# Substitutions in a minibinder against RecX

The target is regulatory protein RecX from a Bacillota bacterium.

Target sequence: MPDDLVEAKGYALNLLSYRPYSVEELRQRLRKKGFTEAATGQVIALMTDYGYLNDEAYARRWIEILLQRRGYGKRRLLQELLSRGIKGSLAESLLEEIPDSAELDRARALARRKVRSLAKSSRPKTYRRLAQYLTRQGFAPDISRKVLEEVLPPRE

Starting binder sequence: MDELERILLDMKFYHPYDPEILRKIDRILDMLDDIEDGDEDVDLDELREAIEDLGEAIAEYAKREYGEDDDR

Backbone model:
């Protein structure tokens, strides 16, 4: 219906006045509210033209926050971006901008801090927990293995 | 746990809370991380208290920024 577009636009502008959305987040909100696919598509194009929708900027801000506050590896960052509606191709492209050396340095920092919190445990238990932690934080197996060897070297 | 972690991260992303509230959010996130990793040292009563403390801090922040709301 013609009025569907006008109402969808007003609804979208109201949502965006409160916080940023990814394209997919906004699409789902418009669908749930009952707007047609045609109206939804037109509103998304319009909000993108206005600069109110920008998935790249949205994803870069999440990457910045997640790296600063959680220190996630690339695998976990990808999961977080996908769950927020960022397309896999865009998410992977942005994550490729993170140098492997920077990701390794983050894994080192997290591992050193985590090892101190596990100081009461036996060495085999500490190794197991640290390996699980690094995997859950999203680091690749080769990065995790290297960091484990650095933080918990063999005796001798 | 995933749902609470997501809510807390969204709060940090969307709201300009003062540094004290952000630190309380981070404390809870760290505790959730330890529970997920199977850390036996995490005290569930301590987690409950941290959540309550955050809720109180948010309520005080809301009164300071927006005033006390009557029923809607």
């Amino acid at each position: 219906m013609p009025d569907d577009l006008v109402e969808a636009k007003g609804y979208a502008l109201n949502l965006l006045s409160y916080r940023p959305y990814s394209v997919e987040e906004l699409r789902q909100r418009l669908r749930k509210k009952g707007f047609t696919e045609a109206a939804t598509g037109q509103v998304i194009a319009l909000m993108t033209d206005y600069g109110y929708l920008n998935d790249e900027a949205y994803a870069r801000r999440w990457i910045e926050i997640l790296l600063q506050r959680r220190g996630y590896g690339k695998r976990r960052l990808l999961q977080e971006l996908l769950s927020r509606g960022i397309k896999g191709s865009l998410a992977e492209s942005l994550l490729e901008e993170i140098p492997d050396s920077a990701e390794l340095d983050r894994a080192r920092a997290l591992a050193r801090r985590k090892v101190r919190s596990l100081a009461k445990s036996s060495r085999p238990k500490t190794y197991r927990r640290l390996a699980q932690y690094l995997t859950r934080q999203g680091f690749a197996p080769d990065i995790s293995r290297k960091v484990l060897e650095e933080v918990l070297p063999p005796r001798e | 746990m995933d749902e609470l972690e997501r809510i807390l991260l969204d709060m940090k992303f969307y709201h300009p809370y003062d540094p004290e509230i952000l630190r309380k959010i981070d404390r809870i996130l760290d505790m959730l991380d330890d529970i997920e990793d199977g850390d036996e040292d995490v005290d569930l009563d301590e987690l409950r208290e941290a959540i309550e403390d955050l809720g109180e801090a948010i309520a005080e922040y809301a009164k300071r920024e927006y005033g006390e709301d009557d029923d809607r």

All structures and outcomes here are computational predictions, and none has been tested experimentally.

## Helices 1 and 2 and the adjoining loop

Candidate 1 combines F13Q and Y14M in the binder's helix 1 with D37Y at the end of helix 2 and D39Y in the following loop. The starting design has no reliable placement on RecX, so the original residues have no assignable partners. Predicted affinity falls. The candidate cannot be placed either, and no contact explains the loss.

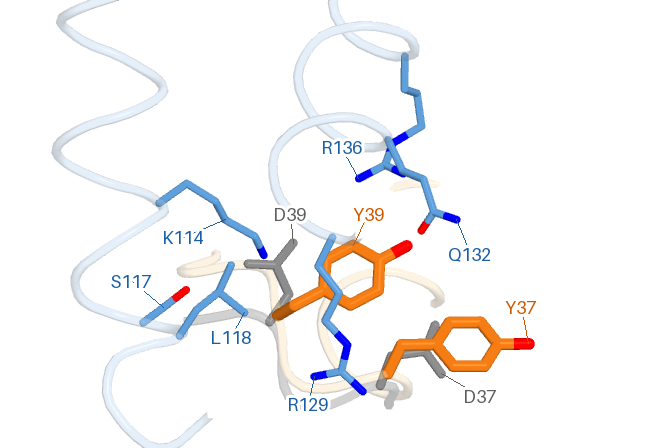
D37Y and D39Y, with old side chains in gray, new ones in orange, and target residues including Lys114, Arg129 and Arg136 in blue. These views use one predicted model apiece and draw its polar contacts as dashes; the text goes by what most predictions agree on, which may be fewer bonds.

Candidate 2 makes L29V in helix 2 and D39L in the loop, where neither original residue has defined contacts. Predicted affinity is about the same, and the starting design remains the best design so far. Shortening one hydrophobic side chain and removing one negative charge leaves the binding mode unresolved.

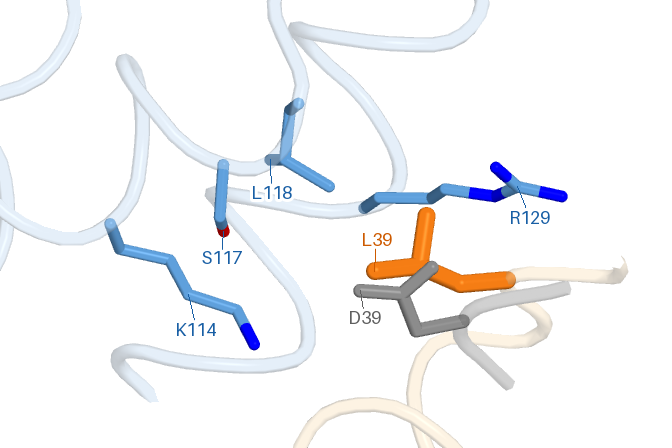
D39L with target Lys114, Ser117, Leu118 and Arg129.

Candidate 3 carries only R6D, reversing the charge of a helix 1 residue whose partners are unknown. It is predicted to bind more weakly. Its position on the target is uncertain, so the preference for arginine over aspartate has no structural explanation at this stage.

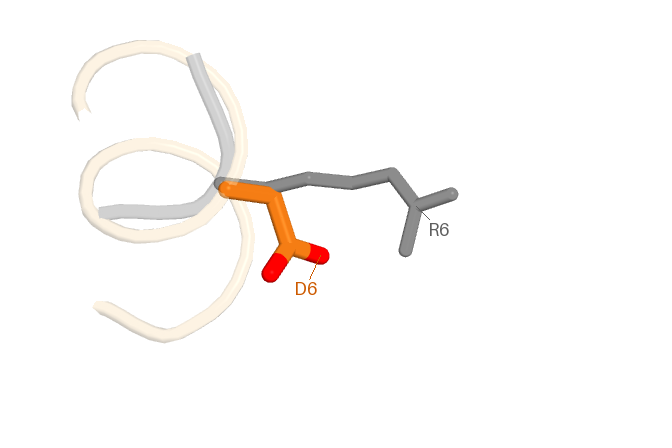
R6D, with no target residue near enough to be drawn.

In candidate 4, L9W in helix 1 and E40Y in the loop put large aromatic rings at two sites with no established contacts. Predicted affinity decreases. The added surface yields no dependable interface, and the effects of the two substitutions cannot be separated.

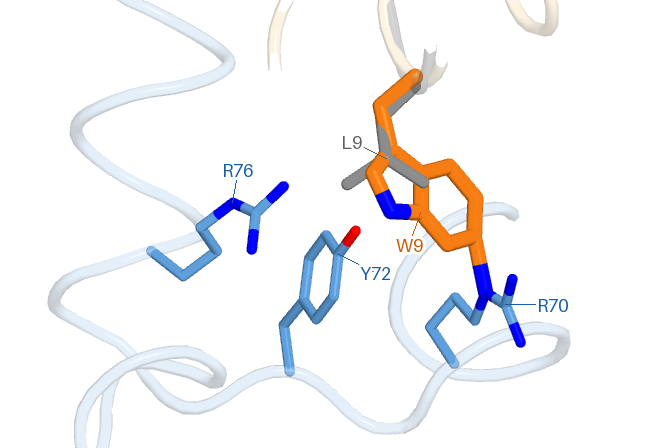
L9W with target Arg70, Tyr72 and Arg76.

Candidate 5 pairs Y14F, which removes a hydroxyl in helix 1, with D33P in helix 2. Neither Tyr14 nor Asp33 has a known partner. The candidate is predicted to bind more weakly than the starting design, and its contacts are also undefined. Proline lacks the backbone amide hydrogen that a helix uses for hydrogen bonding, so distortion of helix 2 is one possible cause.

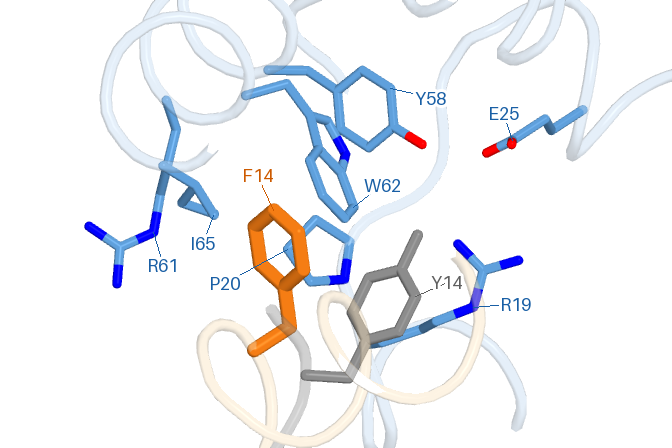
Y14F with target residues including Arg19, Tyr58 and Trp62.

Candidate 6 alters two helix 1 neighbors of undetermined contact: L9A trims a hydrophobic side chain, and D10F exchanges an acid for a ring. Predicted affinity falls. Without a trustworthy complex, the loss cannot be traced to any interaction.

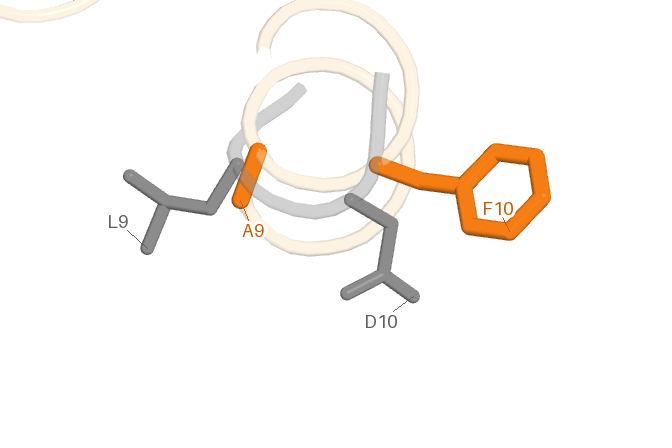
L9A and D10F, with no target residue within drawing range.

Candidate 7 removes two acids from helix 2 through D33Y and E36A, again at sites with no assignable partners. The result is a decrease in predicted affinity. Losing negative charge could be costly against an arginine-rich target, but the binder's placement is too uncertain to confirm this.

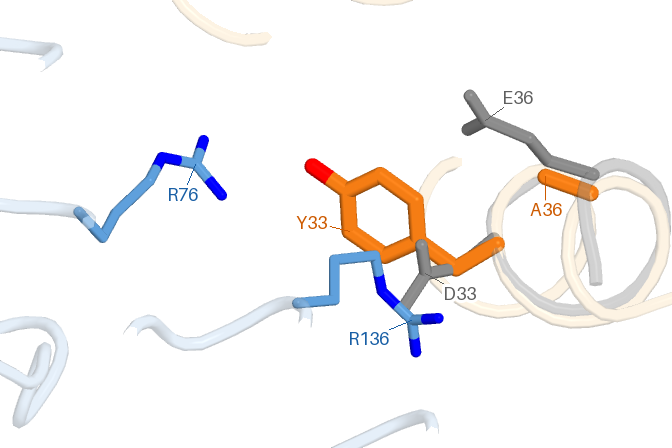
D33Y and E36A with target Arg76 and Arg136.

Candidate 8 reworks one face of helix 2 with D26E, L29N, D30G and E36H. What the original residues touch is unresolved. This candidate is predicted to bind more weakly and has no clear binding mode. Glycine and asparagine are poor helix formers, which may contribute.

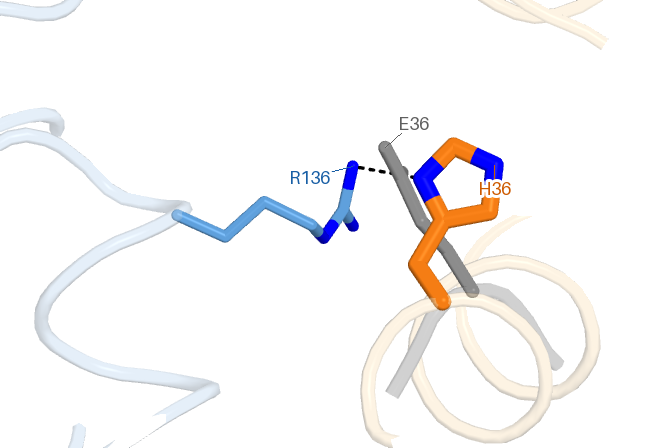
E36H with target Arg136.

Candidate 9 joins R6E in helix 1 to D41N in the loop, neither site having established contacts. Predicted affinity decreases, and no reliable interface emerges. Together with R6D, this suggests that an acid suits binder position 6 poorly, although D41N may share responsibility.

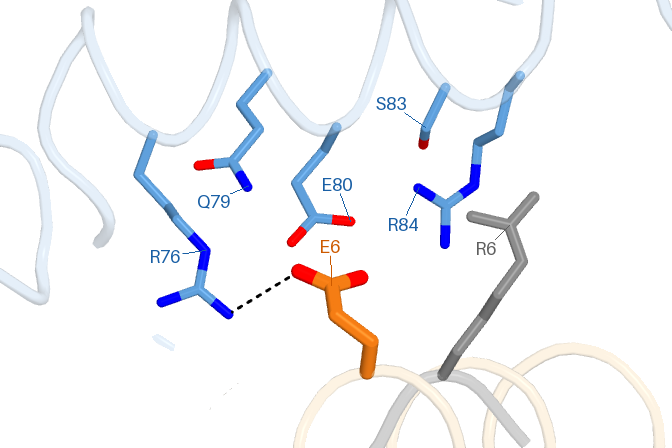
R6E with target residues including Glu80, Ser83 and Arg84.

## The C-terminal end of helix 1

Candidate 10, still built on the starting design, makes the single substitution Y14W, enlarging an aromatic residue with no known partners. Predicted affinity is essentially unchanged, and the substitution is not kept. The larger ring does not settle where the binder sits.

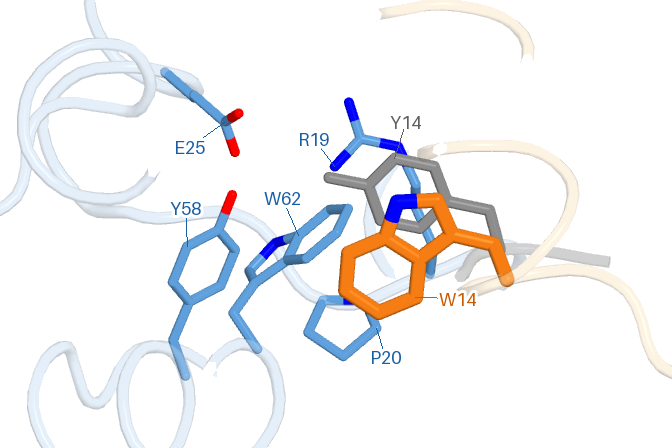
Y14W with target Arg19, Pro20, Glu25, Tyr58 and Trp62.

Candidate 11 makes F13V, replacing the adjacent aromatic residue, likewise without defined contacts, with a small branched side chain. Predicted affinity rises, and this becomes the best design so far. The binder now has a well-defined placement, with Val13 resting against target Trp62 and Ile65. Valine probably fits this hydrophobic patch where phenylalanine is too bulky to let the helix seat properly.

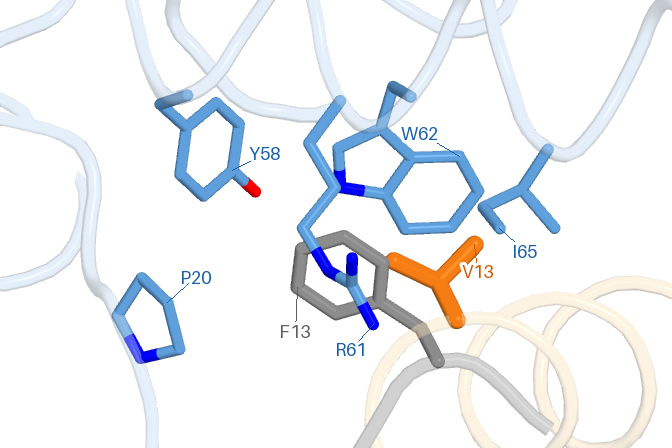
F13V with target Pro20, Tyr58, Arg61, Trp62 and Ile65.

Candidate 12 applies V13A and Y14Q to that design. Val13 contacts target Trp62 and Ile65, while binder Tyr14 hydrogen-bonds to target Arg19, Tyr58 and Trp62 and lies against Arg19 and Trp62. Predicted affinity falls sharply, so candidate 11 is retained. The defined placement disappears. Alanine is probably too short to cover the patch, and glutamine can form hydrogen bonds but offers no ring for packing. Either loss could dominate.

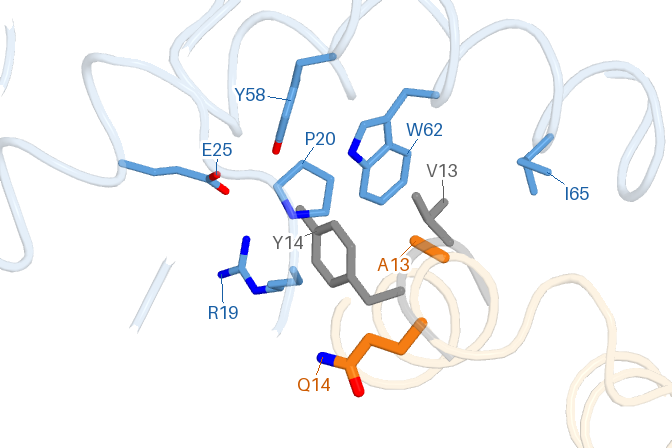
V13A and Y14Q with target residues including Arg19, Tyr58, Trp62 and Ile65.

Candidate 13 introduces K12L and Y14F. Binder Lys12 lies against target Arg69, bringing two positive charges together, and Tyr14 makes its hydrogen bonds to target Arg19, Tyr58 and Trp62. The candidate is predicted to bind far more tightly, and both substitutions are carried forward.

Leu12 contacts target Arg70, and Phe14 nestles among target Arg19, Pro20, Tyr58, Arg61 and Trp62. Binder Val13 also gains packing and a backbone hydrogen bond with target Arg61. Leucine likely relieves charge repulsion while matching the hydrocarbon part of an arginine side chain, and losing the hydroxyl may let the ring at position 14 sit more snugly. Neither substitution is isolated here. Y14F also appears in candidate 5, where predicted affinity falls, so any benefit it brings may depend on the rest of the binder.

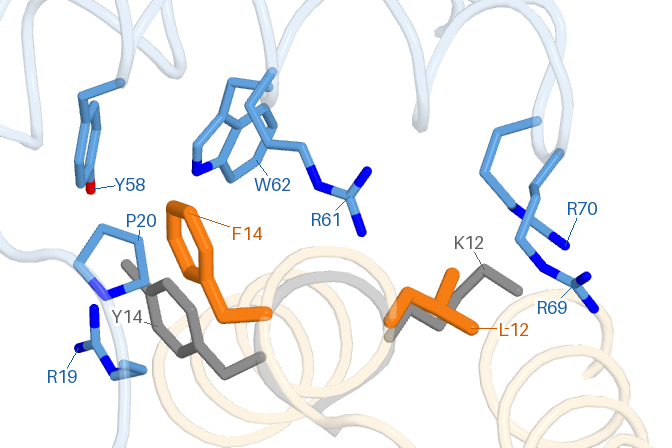
K12L and Y14F with target residues including Arg19, Tyr58, Trp62, Arg69 and Arg70.

## Helix 2 and the periphery

Candidate 14 adds M1L at the N-terminus, P19E and D37N at opposite ends of helix 2, and D43T in the loop. Of the original residues, only Asp37 touches the target consistently, forming salt bridges with Lys114 and Arg136 and leaning on Tyr133. Predicted affinity increases, making this the best design so far.

Glu19 forms a salt bridge with target Arg69. Asn37 makes backbone-mediated hydrogen bonds with target Arg129, Gln132 and Tyr133 and lies against Tyr133 and Arg136, while Leu1 and Thr43 make no lasting contact. Elsewhere, binder Asp10 and Asp39 gain salt bridges with target Arg19 and Lys114, respectively. Binder Asp26 gains a backbone hydrogen bond with target Arg70, and binder Asp33 loses one with target Arg136. The new charge pairs and hydrogen bonds plausibly outweigh the lost interactions, but no single substitution can be credited.

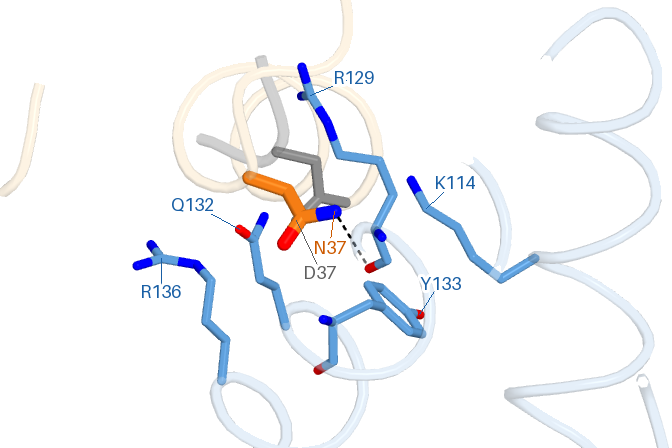
D37N with target Lys114, Arg129, Gln132, Tyr133 and Arg136.

Candidate 15 changes the binder's C-terminus with D70Y in helix 3 and R72Q just beyond it. Neither original residue has a persistent target partner. Predicted affinity holds roughly level, and the substitutions are not adopted. The new residues also stay out of the interface, which likely explains the result despite an added hydrogen bond between binder Asn37 and target Gln132.

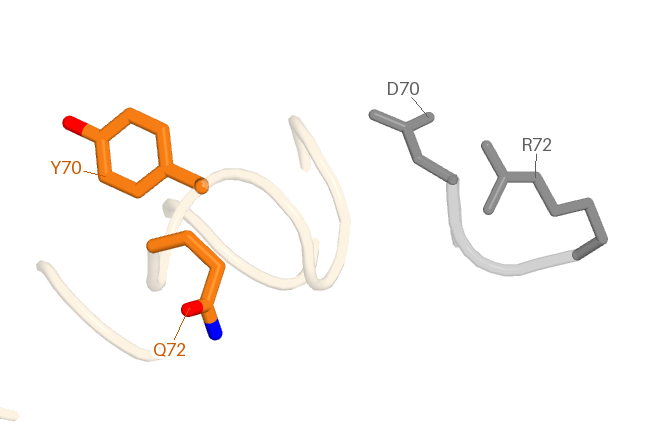
D70Y and R72Q, with no target residue close enough to show.

Candidate 16 combines E5N in helix 1 with L29I, D30H and E36D in helix 2. Binder Glu5 forms a salt bridge with target Arg76 but sits near the like-charged Glu80. Leu29 rests against target Arg70, Asp30 pairs with that arginine's charge, and Glu36 only grazes target Arg136. The candidate is predicted to bind more weakly than candidate 14.

Asn5 and His30 keep only marginal contact, Ile29 still meets target Arg70, and binder Asp26 loses its backbone hydrogen bond there. Asp36 gains a salt bridge and a backbone hydrogen bond with target Arg136, and Asn37 gains a hydrogen bond to target Gln132. These gains probably fail to offset the lost charge pairs with Arg76 and Arg70, though the individual effects are not separable.

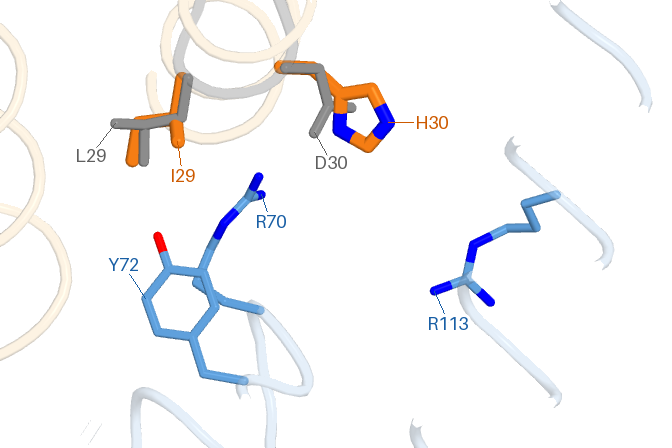
L29I and D30H with target Arg70, Tyr72 and Arg113.

## The whole interface

Candidate 14 is the best design overall, carrying M1L, K12L, F13V, Y14F, P19E, D37N and D43T. It is predicted to bind far more tightly than the starting design, and its interface is modeled with confidence.

Final binder sequence: LDELERILLDMLVFHPYDEEILRKIDRILDMLDDIENGDEDVTLDELREAIEDLGEAIAEYAKREYGEDDDR

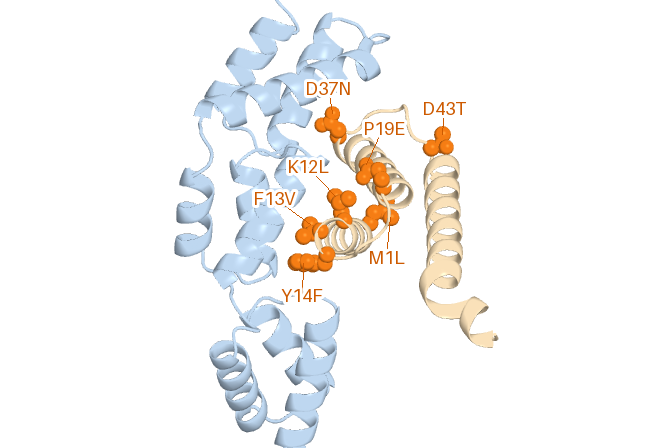
The final complex, with the target in pale blue, the binder in pale orange and side chains that differ from the start as orange spheres.

The predictions favor a hydrophobic anchor on binder helix 1, where Leu9, Val13 and Phe14 gather around target Trp62. Position 13 does best with a compact hydrophobic side chain, and valine there is the only improvement isolated by a single substitution. Position 14 appears to suit an aromatic ring, and position 12, beside target Arg69 and Arg70, an uncharged aliphatic residue.

Around this anchor, the predictions favor acids facing the target's basic residues. Binder Glu5 pairs with target Arg76, and Asp10 with target Arg19 and Arg84. Along helix 2, Glu19, Asp26, Asp30 and Asp33 engage target Arg69 or Arg70, supported by packing from binder Leu22 and Leu29. Binder Asp34 and Asp39 reach target Lys114, and Asp39 also reaches Arg129. Acids are not favored everywhere: binder Arg6 hydrogen-bonds to target Ser83, and neutral Asn37 bonds to the target backbone at Arg129 and Tyr133.

The predictions argue against an acid at position 6 and phenylalanine at position 13. With less certainty, because the substitutions come in groups, they also disfavor a positive charge at position 12, shrinking positions 13 and 14 together, removing paired acids, and placing proline or glycine within helix 2.